A protein surface that mixes charged groups with small nonpolar patches poses an awkward problem. Each polar group that a binder buries must give up its water and find a replacement partner, and there is little greasy area to pay for a mismatch. The site here, on the ATP-dependent Clp protease proteolytic subunit from Pseudonocardiaceae, was such a surface, made mostly of helices and loops. All structures and effects on binding below came from computational prediction, not from laboratory measurement.

Target sequence: MLRERVIMLRSEVDDAEANRITAQLLLLEQADPTADIHLYINSPGGLVTAGMAIFDTMRLIRPDVVTWAAGLAAGIAQVLLSEGARGKRYALPHAKIMMRQPTGPPHPDRIQLDLLDRTNREMTAIIAAQTGQPVERIAADSAAGTWFSATEALDYGLVDGIRDRLSRHSH

Starting binder, a 116-residue nanobody: QVQLVESGGGLVRTGGSLRLSCAASGSIGGKTVSKWYRQAPGLQREWIATISSEGRVRYASSVEGRFTGSRENEETVYLYLNNLEPEDTAVYYCEVTSLSTERDYWGQGTQVTVSS

Predicted structure:
């Protein structure tokens, strides 16, 4: 996998998974600072802080990170999918992409509600930049937990292309 | 089969303007997403803009504020190039994806050359 410059996000995004992926991104940059890195995503999401560590590392390193939705990209995993290098964000034909608000702890106090609201606004702004959609639409669709097929994700701006078979790219 | 044809390229001075067109030779069928790319010799292809089926346009940072995309219909889109600079010199390509069939269509490109 790493010799082919391929990283797999195949589970919930937690601190251990984020540490592994960020280490892999940095190792691949060190090995070749110019060749593309491929990140395949099949994840229900997870911790926003863990996902943001991956997000920031993708932006820090010099190689383009090519992202692929393979199965499911939900919540923070959708944010990682859509932060791939411009023009290099892909979905496999049967991938499902889901925008979802960050969830807070059960029974949050006023301070926890304020932190959740700030996090939600930050994620909304990021997704608006990724898609070119107005923040109001992102907020509404995230609150609704909106599901996107590969073609809907392409039209919405969550990905840049759909890869369905080898013959497709031989146009 | 349907073919895409880009047109409107040419030679222009720095600060000049061009309008590029991308037109399909026939009906693609259904809604489409259109993208503009450019490629200078020896460089990787660069994404420029995406025009959604509803006509909303997203731009690369290198061209935002100077280029404007628009959709006439499912088979025809435009890219207006303003305040052109020598680094904008490239072959400009259009890609169209059918949302119903997921087929991608590419044109052969149109050359834009910006002189000092």
């Amino acid at each position: 996998m790493l010799r082919e410059r391929v990283i797999m996000l195949r589970s919930e995004v937690d601190d251990a998974e984020a540490n592994r992926i960020t280490a892999q991104l940095l190792l691949l940059e060190q090995a070749d600072p110019t060749a593309d890195i491929h990140l395949y995503i099949n994840s229900p999401g997870g911790l926003v802080t863990a996902g943001m560590a991956i997000f920031d590392t993708m932006r820090l390193i010099r190689p383009d990170v090519v992202t692929w939705a393979a199965g499911l990209a939900a919540g923070i995993a959708q944010v990682l999918l859509s932060e791939g290098a411009r023009g290099k964000r892909y979905a496999l034909p049967h991938a499902k992409i889901m925008m979802r608000q960050p969830t807070g702890p059960p029974h949050p106090d006023r301070i926890q509600l304020d932190l959740l609201d700030r996090t939600n606004r930050e994620m909304t702004a990021i997704i608006a930049a990724q898609t070119g959609q107005p923040v109001e639409r992102i907020a509404a669709d995230s609150a609704a937990g909106t599901w996107f097929s590969a073609t809907e994700a392409l039209d919405y701006g969550l990905v840049d292309g759909i890869r369905d078979r080898l013959s497709r790219h031989s146009h | 089969q349907v073919q895409l044809v880009e047109s409107g390229g040419g030679l222009v001075r720095t600060g000049g303007s061009l309008r590029l067109s991308c037109a399909a030779s026939g009906s693609i069928g259904g809604k489409t997403v259109s993208k503009w790319y450019r490629q200078a010799p020896g460089l990787q292809r660069e994404w420029i803009a995406t025009i959604s089926s509803e006509g909303r346009v997203r731009y690369a940072s290198s061209v935002e504020g100077r280029f404007t995309g628009s959709r006439e219909n499912e088979e025809t889109v435009y890219l207006y190039l303003n305040n052109l600079e020598p680094e904008d010199t490239a072959v400009y390509y259009c890609e169209v994806t059918s949302l119903s069939t997921e087929r991608d269509y590419w044109g052969q490109g149109t050359q834009v050359t910006v002189s000092s």

Residues are numbered sequentially along each chain, without an antibody numbering scheme, and mutations always refer to the binder.

In the starting model, the binder's Val33, Thr97 and Leu99 covered a helical patch formed by the target's Thr151, Leu154 and Asp155. Binder Ser53 hydrogen-bonded to Asp155, and Lys35 to the backbone of target Asp160, while framework Trp47 rested against the target loop at Arg86 and Gly87.

The R56P mutant looked like a large step backward in the prediction. In CDR2, Arg56 had lain against target Gly132, and with proline there the binder could not be placed reliably. Proline removes a long, charged side chain and constrains the backbone, and either effect could have mattered.

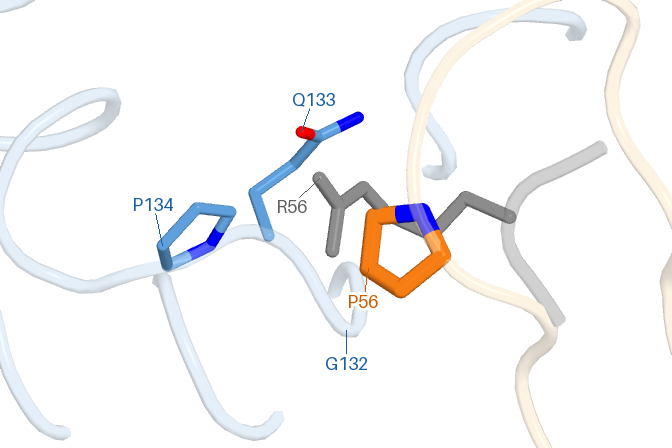
R56P overlaid on the earlier pose near Gly132, Gln133 and Pro134, with the old side chain gray, the new one orange and target residues blue. The close-ups each come from a single predicted structure, whose polar contacts are dashed; the text follows the consensus of the predictions, so the two can differ.

Predicted binding for S53N/D104Q was far weaker than for the starting design. Ser53 in CDR2 had made two kinds of hydrogen bond to target Asp155, one through its backbone, and Asp104 in CDR3 had formed a salt bridge with target Arg168. No dependable pose emerged. Asparagine may have crowded the serine's position and glutamine could not keep the charge pair, but the blame could not be divided.

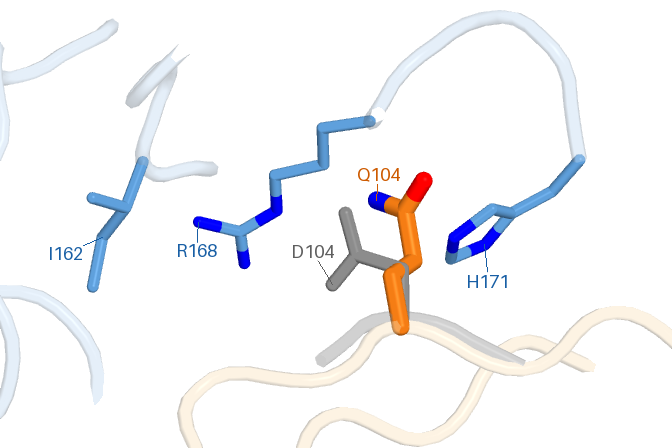
D104Q overlaid on the earlier pose near target Ile162, Arg168 and His171.

The binder with V33N/R58H was expected to bind much less tightly, and its placement was uncertain. Val33 in CDR1 had covered target Leu154 and Asp155, while Arg58 in CDR2 had touched Thr131 and paired with Asp160. An amide is a poor partner for leucine, and histidine is shorter than arginine and mostly neutral, so both mutations were suspects.

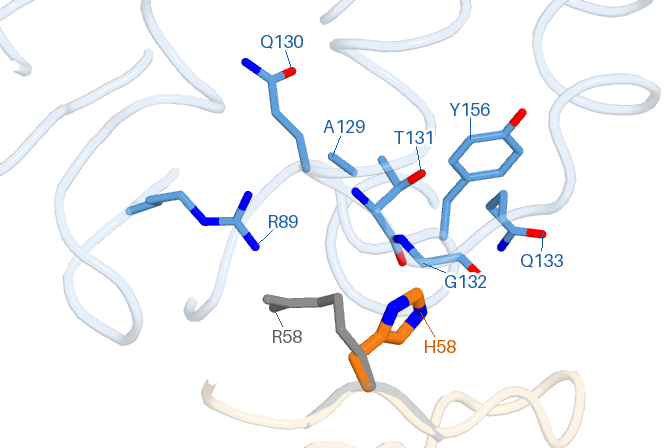
R58H overlaid on the earlier pose near target Arg89, Gln130, Thr131 and Gly132.

For Y59F, the computed change in binding was essentially nil. Tyr59 in CDR2 had only grazed target Arg86, and Phe59 hydrogen-bonded to it through the main chain. The tyrosine hydroxyl therefore seemed dispensable, but the mutation was not kept.

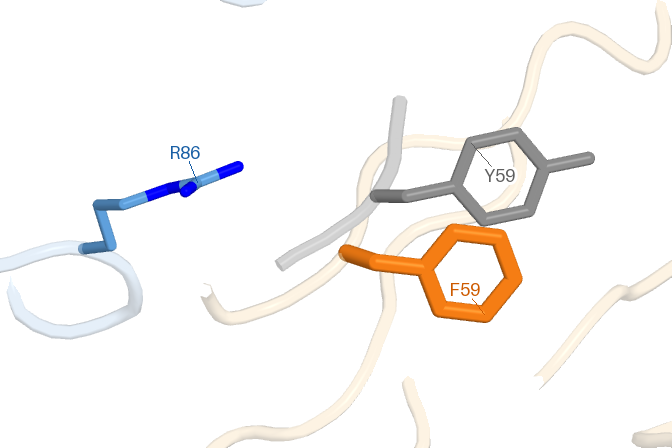
Y59F beside target Arg86.

Given R58Q/E102D, the model expected improved binding. Arg58's salt bridge to target Asp160 had come with an uncomfortable neighbor, the positive target Arg89. Neutral Gln58 instead hydrogen-bonded to the backbone of Gln130 and lay against Thr131 and Gly132. In CDR3, Glu102 had rested on target Thr151, whereas the shorter Asp102 only brushed Thr151 and Ile162. Elsewhere, binder Gln44 gained a hydrogen bond to target Lys88, and binder Glu54 lost a salt bridge to target Arg137. Relief of repulsion was a plausible reason, although neither mutation was tested alone. This became the best design so far.

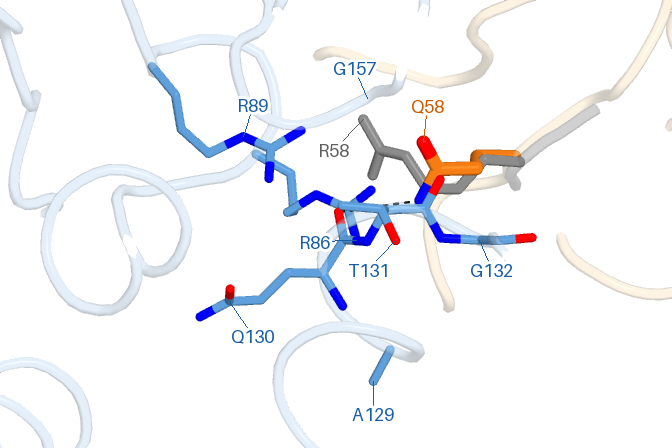
R58Q among target Arg86, Arg89, Gln130, Thr131 and Gly132.

R56T looked like a major setback in the model. Arg56 had by then made only glancing contact with target Gly132 and Gln133, and threonine still grazed Gly132. Binder Trp106 lost its contact with target His171, and binder Lys35 came near the like-charged target Arg163. The local contacts did not explain so large a drop.

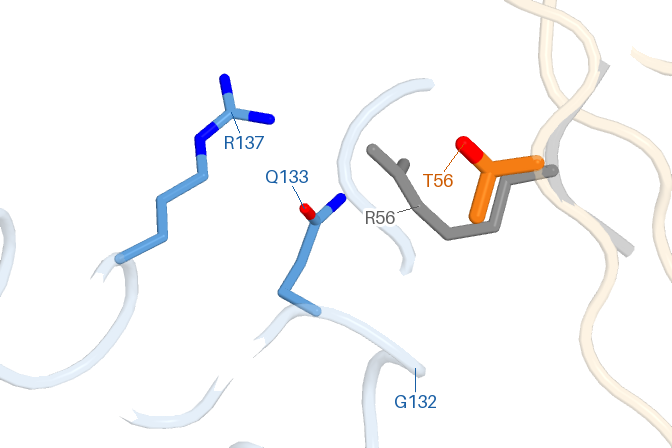
R56T near target Gly132, Gln133 and Arg137.

Computed binding strength for S53K/L99V fell far below that of the best design so far, with no trustworthy pose. Both residues had met target Asp155, Ser53 by hydrogen bonding and Leu99, from CDR3, by lying across it and Thr151. Lysine's complementary charge did not rescue the pair. It may have been too long, or valine too short.

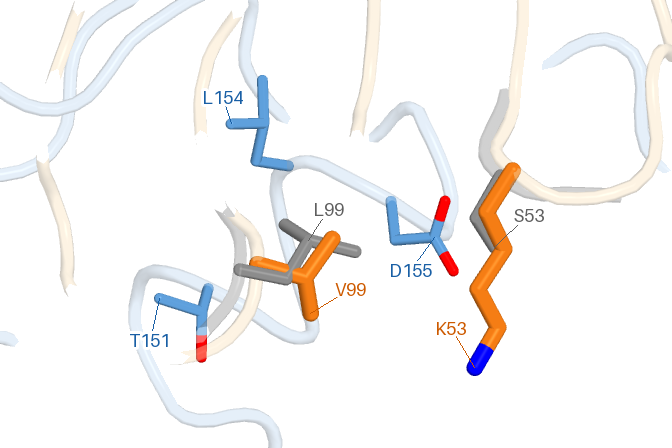
L99V and S53K overlaid on the earlier pose near target Thr151, Leu154 and Asp155.

The binder with E95D was predicted to bind more tightly. Neither glutamate nor aspartate at this CDR3 position made a lasting contact with the target. However, framework Tyr37 now packed against target Gly87 and hydrogen-bonded to its backbone. The benefit was presumably indirect, with the shorter side chain perhaps letting the binder seat differently. E95D was carried forward.

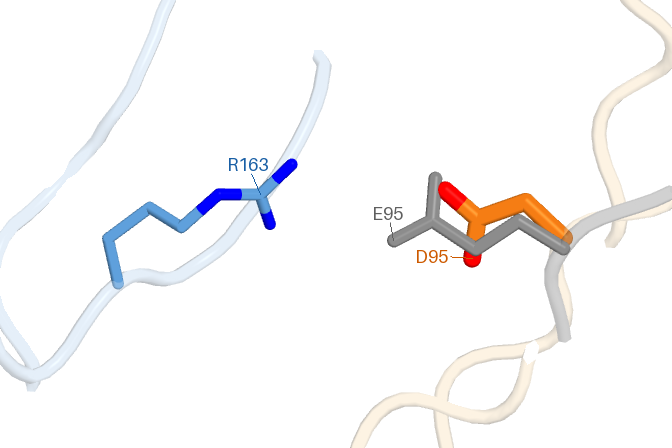
E95D with target Arg163.

With L99N, the predicted change was a steep decrease. Leu99 had covered target Thr151 and Asp155, and the mutant had no well-defined pose. Asparagine is close to leucine in shape but polar, so this single mutation suggested that the position needed a nonpolar surface.

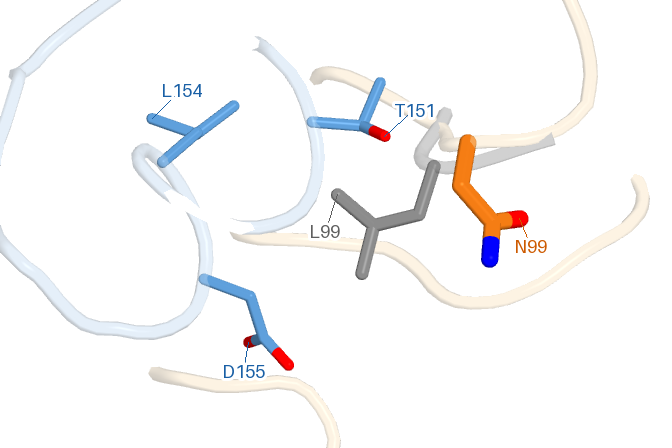
L99N overlaid on the earlier pose near target Thr151, Leu154 and Asp155.

For Q58H/L99R, the model expected greatly diminished binding and could not settle on a placement. Gln58 had been hydrogen-bonding to target Arg86 and touching Thr131 and Gly132, a fit that a rigid ring might not reproduce. Arginine put a charge where Leu99 had covered Thr151 and Asp155. In light of L99N, losing the leucine could have been enough.

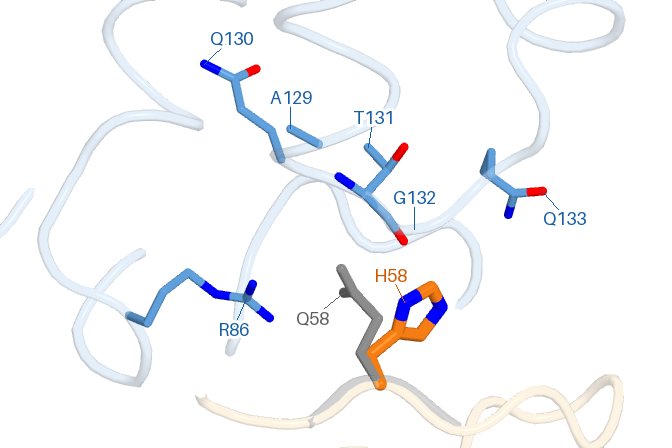
Q58H overlaid on the earlier pose near target Arg86, Thr131 and Gly132.

The T50N/R56Q mutant came out of the prediction much worse. In the best design so far, Arg56 now hydrogen-bonded to the backbones of target Thr131, Asp155 and Tyr156. Gln56 bonded instead to the Gly132 backbone and to Gln133. Also in CDR2, Asn50 gained a hydrogen bond to target Asp160, where Thr50 had had no steady partner. These new bonds apparently could not replace an arginine that tied two target segments together, although T50N may have carried its own cost.

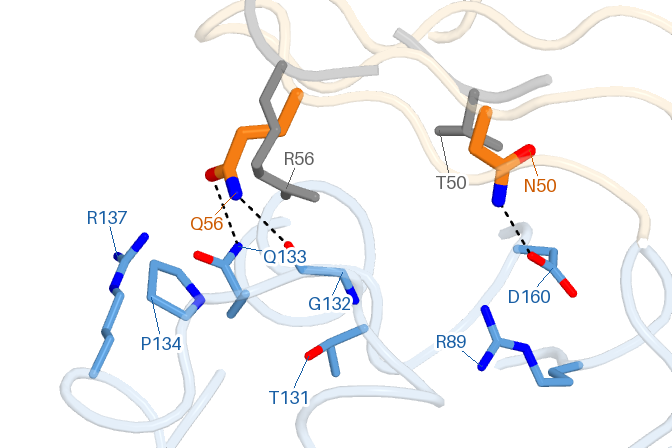
R56Q and T50N near target Thr131, Gly132, Gln133 and Asp160.

Modelled binding for K35T/L99H was far weaker, and the pose was unreliable. Lys35 in CDR1 had lain against target Asp160 and bonded to its backbone, a reach that threonine probably lacked. Histidine again put polar atoms where Leu99 had met Thr151 and Asp155, so the lysine's own contribution stayed unclear.

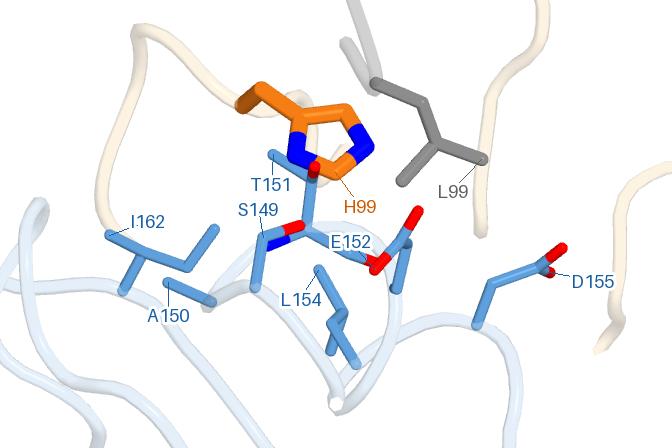
L99H overlaid on the earlier pose near target Thr151, Leu154 and Asp155.

The binder with E54H/R56Q was expected to hold the target much more loosely. Glu54 in CDR2 had sat near the like-charged target Asp155, so removing its charge might have helped. Yet the mutant also gave up the arginine that bonded to three target backbone positions, and no convincing complex formed in the model.

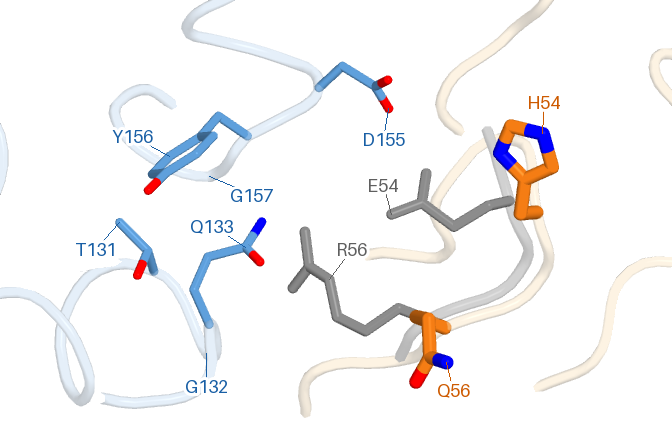
R56Q and E54H overlaid on the earlier pose near target Thr131, Asp155 and Tyr156.

E54D/S98L produced a large computed decrease in binding. Asp54 avoided Glu54's close approach to target Asp155 and made no stable contact, and neither serine nor leucine at CDR3 position 98 engaged the target steadily. Meanwhile, binder Tyr37 lost its hold on target Gly87, and binder Gln58 slipped off Gly132. The harm seemed indirect and could not be assigned to either mutation.

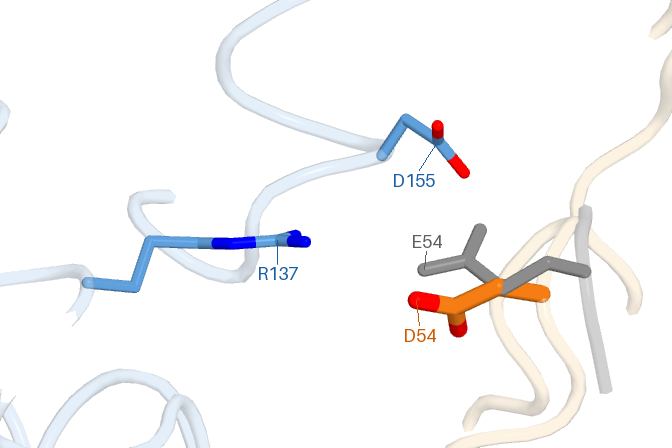
E54D near target Arg137 and Asp155.

Given I28D/D102M, the model expected stronger binding. Position 28 in CDR1 had no persistent target contact before or after. Where Asp102 had only skimmed target Thr151 and Ile162, Met102 packed against both and against Pro93. A flexible, nonpolar side chain suited that patch and was the likelier cause, though it was not isolated. Both mutations entered the best design so far.

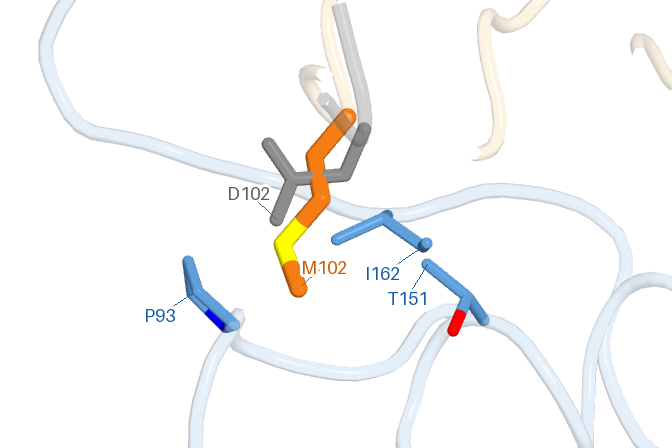
D102M with target Pro93, Thr151 and Ile162.

V33I/R56S looked like a severe loss in the prediction, with no credible pose. Isoleucine added a carbon where Val33 met target Leu154 and Asp155, and serine was too short to span Arg56's backbone partners. The earlier results at position 56 pointed to the serine, leaving isoleucine's effect unknown.

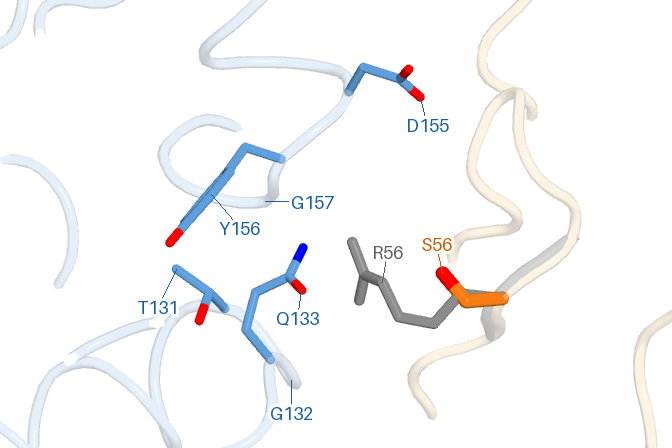
R56S overlaid on the earlier pose near target Thr131, Asp155 and Tyr156.

Predicted binding for S52R was lower than for the best design so far. Ser52 in CDR2 had scarcely reached target Asp155. Arginine packed against it and bonded to the Leu154 backbone, but also approached the positive target Arg89. In addition, binder Glu54 sat close to Asp155, and binder Gln58 lost its bond to target Arg86. These penalties seemed to outweigh the new contacts.

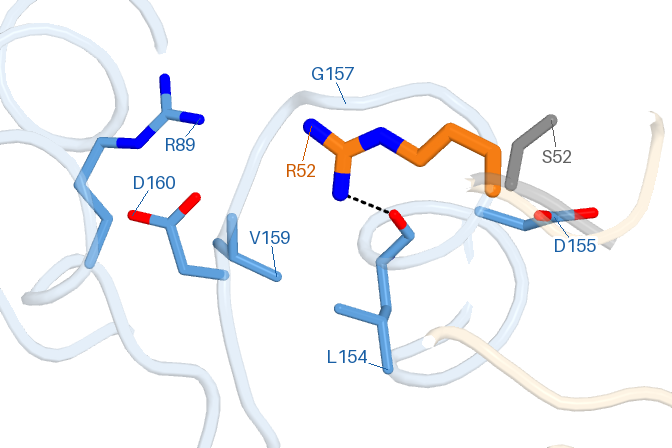
S52R near target Arg89, Leu154 and Asp155.

The binder with K35H/R56K was expected to bind far less well, and could not be positioned with confidence. Histidine shortened the side chain that had reached target Asp160. Lysine kept Arg56's charge but lacked its broad guanidinium group, which had bonded to the backbones of target Thr131, Asp155 and Tyr156. Charge alone may have been insufficient, though K35H confounded that reading.

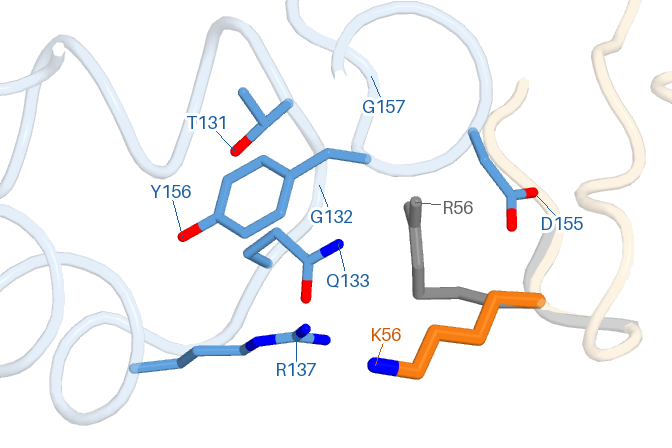
R56K overlaid on the earlier pose near target Thr131, Asp155 and Tyr156.

The best design overall carried I28D/R58Q/E95D/E102M relative to the start, with position 102 having passed through aspartate. It had a confidently modelled interface and was predicted to bind far better than the starting nanobody.

Final sequence: QVQLVESGGGLVRTGGSLRLSCAASGSDGGKTVSKWYRQAPGLQREWIATISSEGRVQYASSVEGRFTGSRENEETVYLYLNNLEPEDTAVYYCDVTSLSTMRDYWGQGTQVTVSS

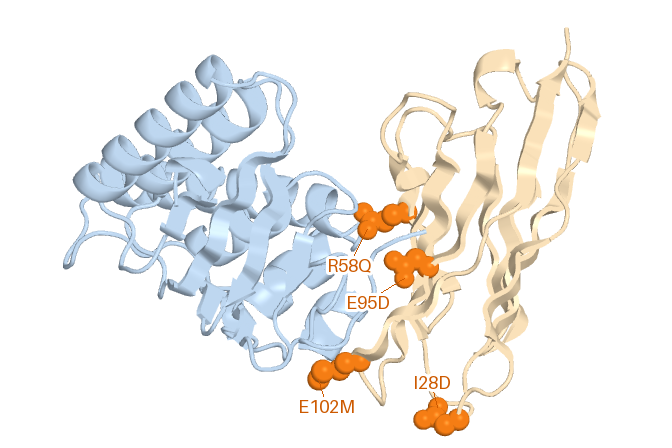
The final complex, with the target pale blue, the binder pale orange and side chains that differ from the start shown as orange spheres.

The predictions favored nonpolar cover over the target's Thr151, Leu154, Pro93 and Ile162, supplied by binder Val33, Leu99 and Met102 with help from Thr97. They favored arginine at binder position 56, where every mutant with a replacement fared much worse, and a neutral glutamine at 58, bonding to target Arg86 and the Thr131 backbone. Binder Ser53 and Lys35 served target Asp155 and Asp160, although neither was varied alone. The framework contributed too, with Tyr37 and Trp47 on the target's Arg86–Gly87 loop, supported indirectly by Asp95, and with Arg45, Tyr93 and Trp106 around target His171.

The changes to avoid, by these predictions, were a polar side chain at 99, any loss of Arg56, and added positive charge near target Arg89. An extra hydrogen bond was no guarantee of improvement if the surrounding fit suffered.